# Reading side-chain substitutions in a minibinder for a STAS/SEC14 domain protein

The target is a STAS/SEC14 domain-containing protein from Polyangium, and the sequence shown may be a single domain of it.

Target sequence: MSFILKSTPPPAPPSSGRASVVPPPGGLPAPRDTGRLASLSGGQGVLEGGVLDVSRWPLVVLVNHPRANEAQTEQFVKNLALVLRSRGGRFALLHDYRGTKELSPKQRKTMADHLAQNVEIYRRCSACAFVVDAAFPKGALTAIFWMSTPPYPYRMFPDVESAERWALGSLG

The binder is a 68-residue miniprotein with this starting sequence: SEAEEEIAKKYGVDLDELKEAAKEAATDDPLHPLIYEVDAKKGDKEYELKLLLLVNKKGEVVDYSNFN

Computed backbone of the complex, before any changes:
Amino acid sequence: MSFILKSTPPPAPPSSGRASVVPPPGGLPAPRDTGRLASLSGGQGVLEGGVLDVSRWPLVVLVNHPRANEAQTEQFVKNLALVLRSRGGRFALLHDYRGTKELSPKQRKTMADHLAQNVEIYRRCSACAFVVDAAFPKGALTAIFWMSTPPYPYRMFPDVESAERWALGSLG
Amino acid sequence: SEAEEEIAKKYGVDLDELKEAAKEAATDDPLHPLIYEVDAKKGDKEYELKLLLLVNKKGEVVDYSNFN
């Protein structure tokens, strides 16, 4: 099951006009109208640390916010873990790091700890494709994965199309 | 549930409203992720809160995270 994140084409605002899966595709107002509840299924969530997009499950697309700080990175991976825990089955990751120029030692450790703490989730991951450009600190992934070995293959790509093709091919 | 009581205490969210919303959002899936947007209070200040909730088939919140 899933969560809201995207509506139809254009994927502009973060709230996908509510999404579903069922929960309620929502749309319907809460009875007391003191809160808004939207399913996070079939769409994307926008966090300060980046975008979590499961509208294309089993391809999960993550877009790093290039200027995310350490707390924002921590919050992003906490939410990622909950989202992945809420679904069964195998998945592949496409993690877009374009524009990211630095990952601090604390951010690298946060990501490594996240993997170590969620290994049973990541055993369901068939592959992780990273999209990077020339600014990306090349040793960052090596450092993260030396601290915590991923149970999935990973590769870096210069563009989304090639990354996507490789990640989707891993699900077949 | 314990997570629901924790949310209400930590963020100043109305517990009965949270429980009602989670029960209405339950599906046949064992776990269902929801974005819960609510006006919360800390002291006499109001602020907008976004949470990711995981809700089970019974309509109980079993885990959560701040979704800002």

The site combines two kinds of target surface. One is an extended stretch from Arg32 to Leu40, which includes a short strand, together with another strand segment from Gly45 to Leu47. The other is a helical face bearing Gln75, Lys78, Asn79, Leu82, Val83, Arg85 and Ser86.

Every structure and binding effect described here is computed rather than measured. Each candidate is built from the best design so far and compared with it.

## 1. Asp16→Glu + Ala25→Tyr + Pro33→Leu

Together, Asp16→Glu + Ala25→Tyr + Pro33→Leu are predicted to weaken binding. In the binder's first strand, Pro33 rests against target Leu40 and Ser86 and shares a backbone hydrogen bond with Leu40. Leucine loses that bond and lies against target Leu82, Val83 and Ser86. The binder shifts, giving up contacts with target Ser39 and Glu48.

In the binder's second helix, position 16 has no lasting contact, and Tyr25 only grazes target Thr8 and Pro11. The larger residue at 33 may displace the strand, but its effect is not isolated. The starting design stays.

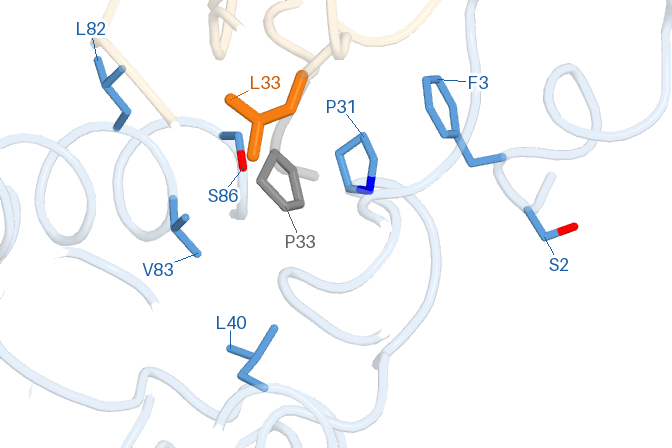
Pro33→Leu near target Leu40, Leu82, Val83 and Ser86, with the old side chain in gray, the new one in orange and target residues in blue. These views use one predicted model apiece and draw its polar contacts as dashes; the description keeps to bonds found in a majority of the models.

## 2. Phe67→Lys

With Phe67→Lys, predicted affinity falls sharply. Phe67, in the binder's terminal loop, lies against target Leu40, Gly45, Leu47 and Asn79. The lysine variant cannot be placed reliably on the target, so its contacts are unknown. A charged group is plausibly a poor match for this largely nonpolar patch, and phenylalanine is retained.

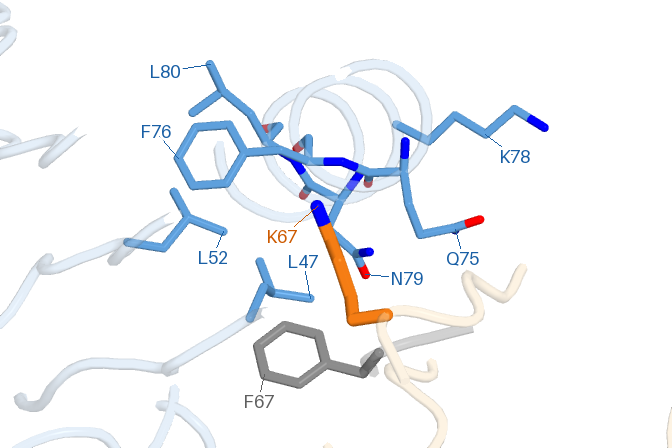
Phe67→Lys laid onto the earlier design's pose, near target Leu47, Gln75 and Asn79.

## 3. Pro33→Ala

The substitution Pro33→Ala is predicted to strengthen binding. Alanine keeps the backbone hydrogen bond to target Leu40 but sheds proline's packing against Leu40 and Ser86. The binder shifts, and its Leu52 reaches target Val83.

Proline constrains the backbone and lacks an amide hydrogen, which often makes it awkward in a strand. Alanine may relieve that constraint without the bulk of leucine. This candidate becomes the best design so far.

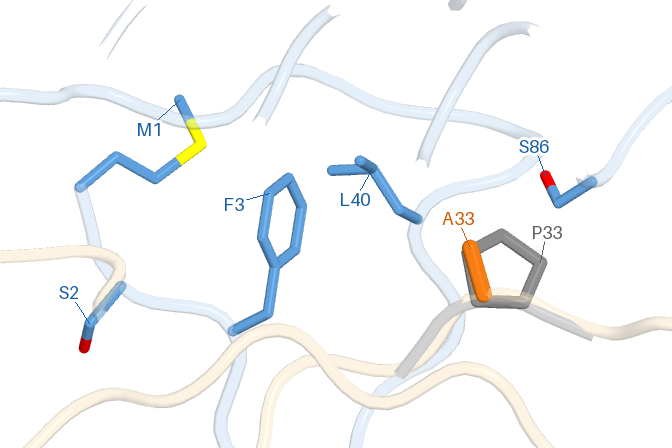
Pro33→Ala beside target Leu40 and Ser86.

## 4. Phe67→Val

Phe67→Val brings a large predicted loss and is dropped. The binder's ring now contacts target Gly45, Leu47 and Asn79, whereas valine yields no dependable model of the complex. Being hydrophobic is apparently not enough here, and valine's short, branched shape may suit the patch or the loop poorly.

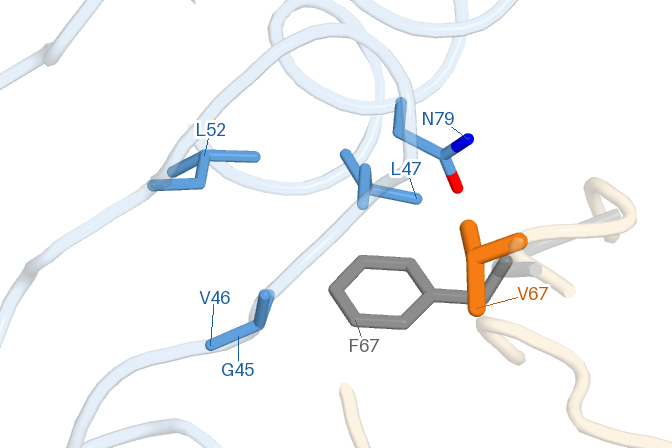
Phe67→Val superimposed on the earlier design's pose, with target Gly45, Val46, Leu47 and Asn79.

## 5. Leu34→Val + Glu46→Thr + Ser65→Ala

The candidate carrying Leu34→Val + Glu46→Thr + Ser65→Ala is superior by the score. In the binder's first strand, Val34 keeps leucine's contact with target Leu37 but not with Ser39. Position 46, in the second strand, has no persistent contact either way. In the third strand, Ala65 gives up serine's hydrogen bonds to target Gln75 and Asn79 while staying against Lys78.

As the pose adjusts, binder Glu37 forms a salt bridge with target Arg36, and the backbone of binder Asn68 bonds to target Gln75. Binder Leu52 leaves target Val83. Valine and threonine generally favor strands and may steady the sheet, though no single substitution can take the credit. All three are carried forward.

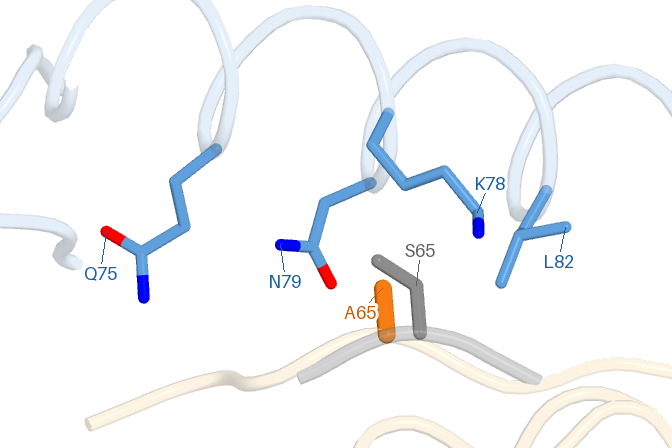
Ser65→Ala facing target Gln75, Lys78, Asn79 and Leu82.

## 6. Glu20→Lys

Predicted affinity increases with Glu20→Lys. Neither residue at this position in the binder's second helix holds a contact with the target, but the pose shifts and binder Glu48 gains a salt bridge to target Arg36. The charge reversal presumably acts indirectly, perhaps by altering the electrostatics of an acidic binder. Lys20 joins the best design so far.

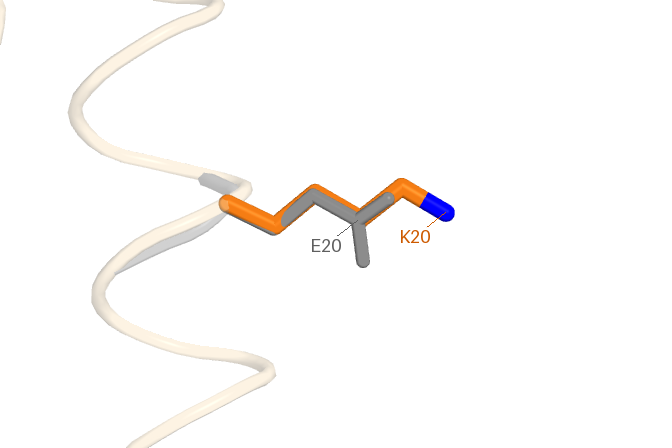
Glu20→Lys with the old binder laid onto the new pose and no target residue close enough to be drawn.

## 7. Val13→Trp + Ala25→Trp + Val62→Tyr

Combining Val13→Trp + Ala25→Trp + Val62→Tyr is predicted to weaken binding greatly. Beforehand, the binder's loop residue Val13 has no stable contact, helical Ala25 sits against target Leu37, and Val62 in the third strand brushes target Arg85. Afterward, the binder's placement is uncertain. Three large aromatics may crowd the interface or disturb the fold, but their effects cannot be separated. None is kept.

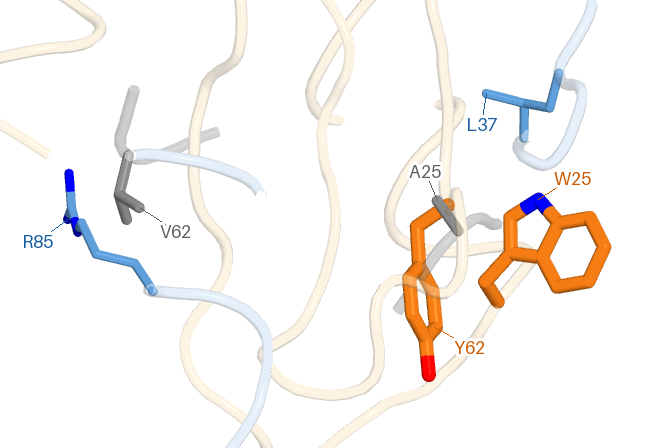
Ala25→Trp and Val62→Tyr laid onto the earlier design's pose, near target Leu37 and Arg85.

## 8. Ile35→Trp

The Ile35→Trp candidate is far inferior by the score. Ile35, in the binder's first strand, pairs backbone to backbone with target Ala38 and also packs against it. Tryptophan gives no trustworthy bound arrangement. Paired strands must lie close together, and the bulky indole may prevent that approach. Isoleucine stays.

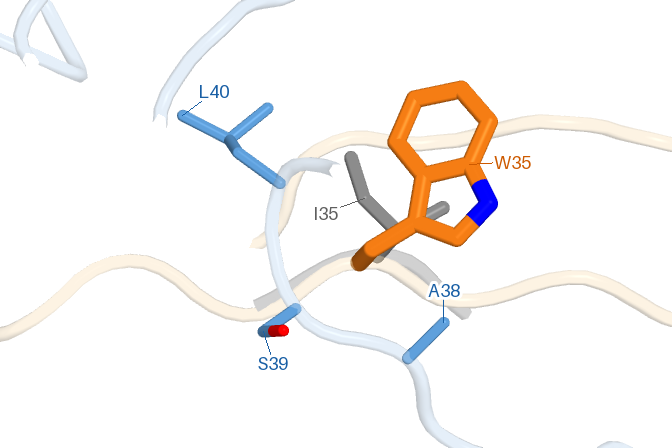
Ile35→Trp overlaid on the earlier design's pose, beside target Ala38, Ser39 and Leu40.

## 9. Val13→Ile + Ile35→Leu + Phe67→Ala

Val13→Ile + Ile35→Leu + Phe67→Ala leaves predicted affinity about the same. Binder position 13 still has no lasting contact, and Leu35 preserves both the backbone bond and the packing with target Ala38. Ala67 only skims target Leu47, Gln75 and Asn79, while binder Leu52 gains contact with target Leu40.

The ring at 67 is therefore dispensable in this combination. The other changes may compensate, or alanine may simply avoid the difficulties of charge and branching. The best design so far is unchanged.

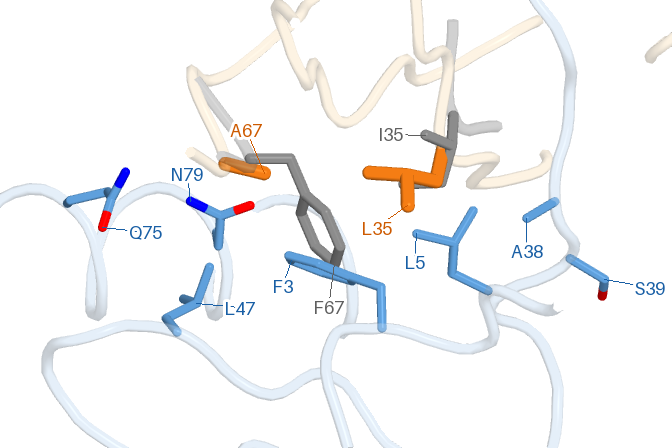
Ile35→Leu and Phe67→Ala with target Ala38, Ser39, Leu47, Gln75 and Asn79.

## 10. Ala65→Ser + Asn66→Lys + Phe67→Ala

For Ala65→Ser + Asn66→Lys + Phe67→Ala, predicted affinity decreases steeply. Binder Ser65 trades packing against target Lys78 and Asn79 for a hydrogen bond to Asn79. Binder Lys66 retains a backbone bond to Asn79 but loses asparagine's backbone and side-chain bonds to target Gln75. Ala67 again makes only glancing contact.

The binder shifts, gaining contacts with target Ser39, Leu40 and Ser86 while its Ile35 stops packing against target Ala38. Since Ala67 is tolerated in candidate 9, the loss may come from its altered neighbors or from the absence of compensating changes. The set is discarded.

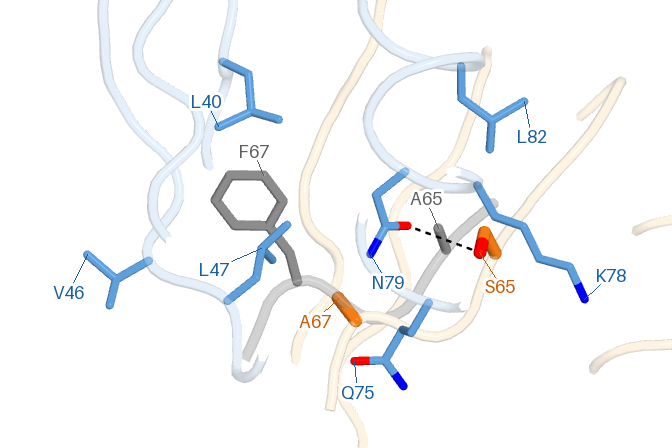
Phe67→Ala and Ala65→Ser near target Leu47, Gln75, Lys78 and Asn79.

## 11. Glu17→Asp

Glu17→Asp is essentially level by the score. In the binder's second helix, either residue rests against target Thr34. Aspartate has the same charge on a shorter side chain, so this contact seems not to need the extra reach. Glu17 remains.

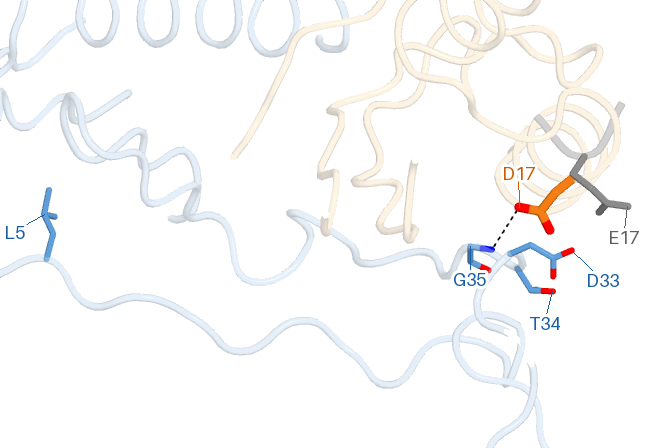
Glu17→Asp beside target Asp33, Thr34 and Gly35.

## 12. Phe67→Val

Applied to the current best design, Phe67→Val is predicted to weaken binding severely. Phenylalanine still covers target Gly45, Leu47 and Asn79, and the valine variant again has no well-defined placement. The substitutions adopted since candidate 4 do not rescue it, so Phe67 stays.

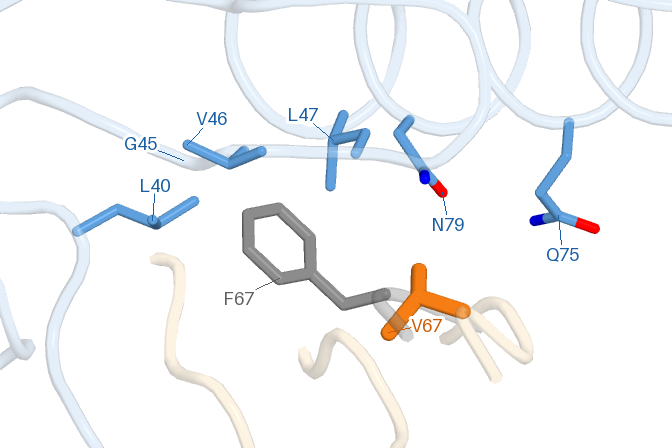
Phe67→Val with target Leu40, Gly45, Leu47 and Asn79.

## 13. Tyr64→Thr

The result of Tyr64→Thr is a predicted loss. In the binder's third strand, Tyr64 makes a backbone hydrogen bond to target Lys78, whereas threonine merely brushes target Leu82. Binder Glu17 also loses its packing with target Thr34, as does binder Ala65 with target Asn79. The tyrosine side chain may help hold the backbone where it can bond, and it is retained.

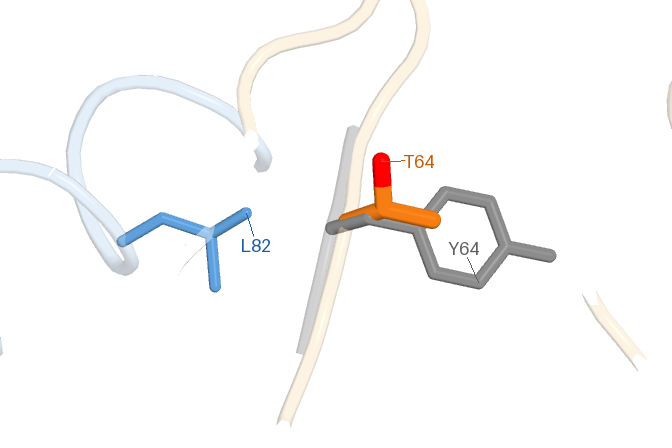
Tyr64→Thr near target Leu82.

## 14. Leu54→His

Predicted affinity falls a long way with Leu54→His. From the binder's second strand, Leu54 leans on Arg85 and Ser86 of the target helix. No reliable complex emerges with histidine, whose flat, polar ring probably cannot reproduce leucine's packing. Even a charged residue such as arginine has a hydrocarbon stem that can suit a nonpolar partner. Leu54 is kept.

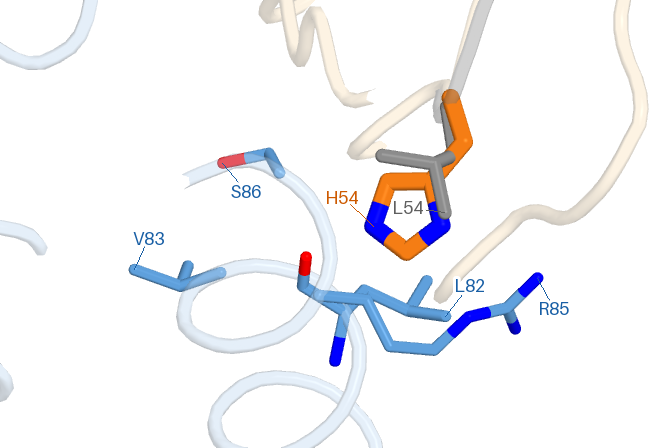
Leu54→His laid onto the earlier design's pose, against target Leu82, Val83, Arg85 and Ser86.

## 15. Leu52→Phe

Leu52→Phe produces a heavy predicted loss and is not adopted. Leu52, also in the binder's second strand, nestles against target Asn79 and Leu82. With phenylalanine, the bound position is unresolved. Both residues are hydrophobic, which suggests that the space against the helix is too tight for a rigid ring.

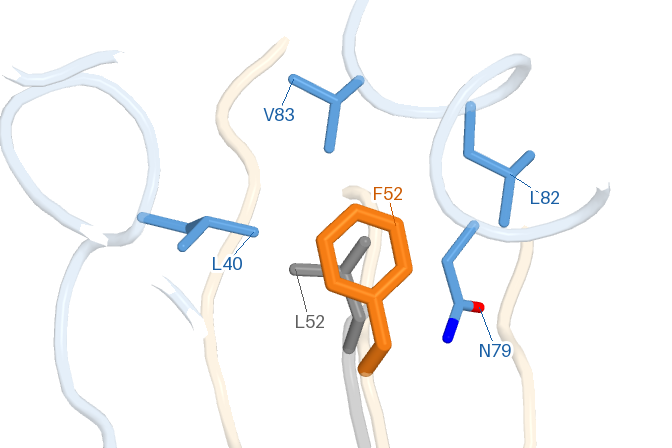
Leu52→Phe among target Leu40, Asn79, Leu82 and Val83.

## 16. Ala40→Val

With Ala40→Val, predicted binding is about unchanged. Neither residue in the binder's first strand engages the target steadily. Elsewhere, binder Asp14 gains a salt bridge to target Arg32, but binder Glu48 loses its bridge to target Arg36, and binder Asp39 approaches the like-charged target Asp33. These effects may cancel, and Ala40 stays.

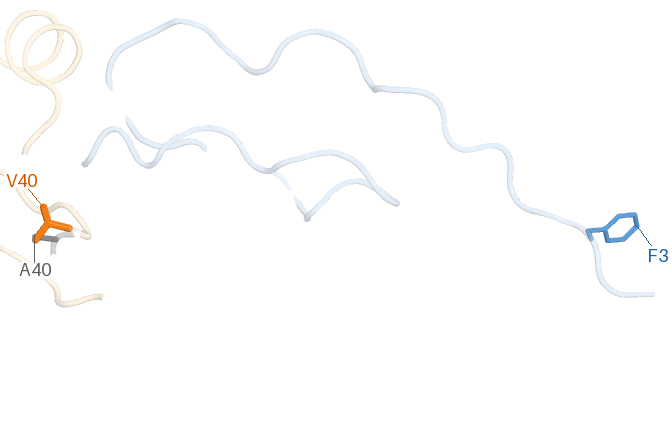
Ala40→Val near target Phe3.

## The best design and what the target wants

The best design overall is candidate 6, which carries Glu20→Lys + Pro33→Ala + Leu34→Val + Glu46→Thr + Ser65→Ala. It is far superior to the starting design by the score, and its interface is modelled with confidence.

Final sequence: SEAEEEIAKKYGVDLDELKKAAKEAATDDPLHAVIYEVDAKKGDKTYELKLLLLVNKKGEVVDYANFN

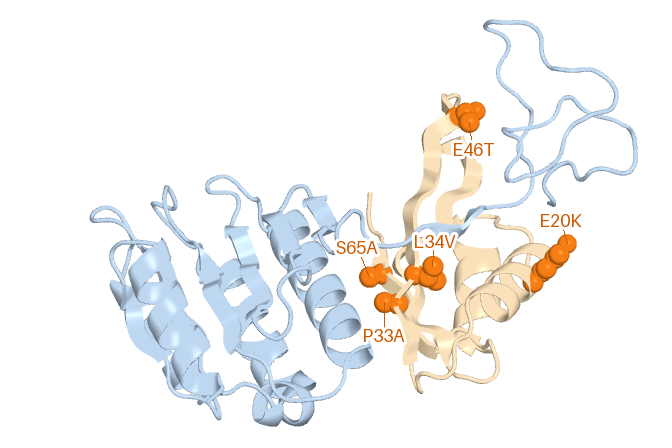
The whole final complex, with the target in pale blue, the binder in pale orange and side chains that differ from the start as orange spheres.

Along the target strand, the predictions favor backbone pairing, with binder Ile35 bonded to target Ala38 and binder Glu37 to target Arg36. Position 35 suits isoleucine, with leucine tolerated in one combination. Binder Glu37 and Glu48 supply negative charge for target Arg36, while the compact binder residues Ala21, Ala25 and Val34 surround target Leu37. Alanine is preferred to proline at binder position 33, and lysine to glutamate at 20, outside the contact surface.

Against the target helix, the predictions favor leucines at binder positions 52 and 54 and tyrosine over threonine at 64. In the best model, binder Asp63 pairs with target Arg85, Ala65 fits against target Lys78 and Asn79, and Asn66 hydrogen-bonds to target Gln75 and Asn79. Phenylalanine is the best-supported choice at binder position 67, although alanine is tolerated in one setting.

On the binder, the predictions argue against tryptophan at 35, phenylalanine at 52, histidine at 54 and lysine or valine at 67. They also disfavor large aromatics introduced together at 13, 25 and 62, and the combination of Ser65, Lys66 and Ala67. Overall, they favor side chains that fit closely enough to leave the backbone hydrogen bonds intact.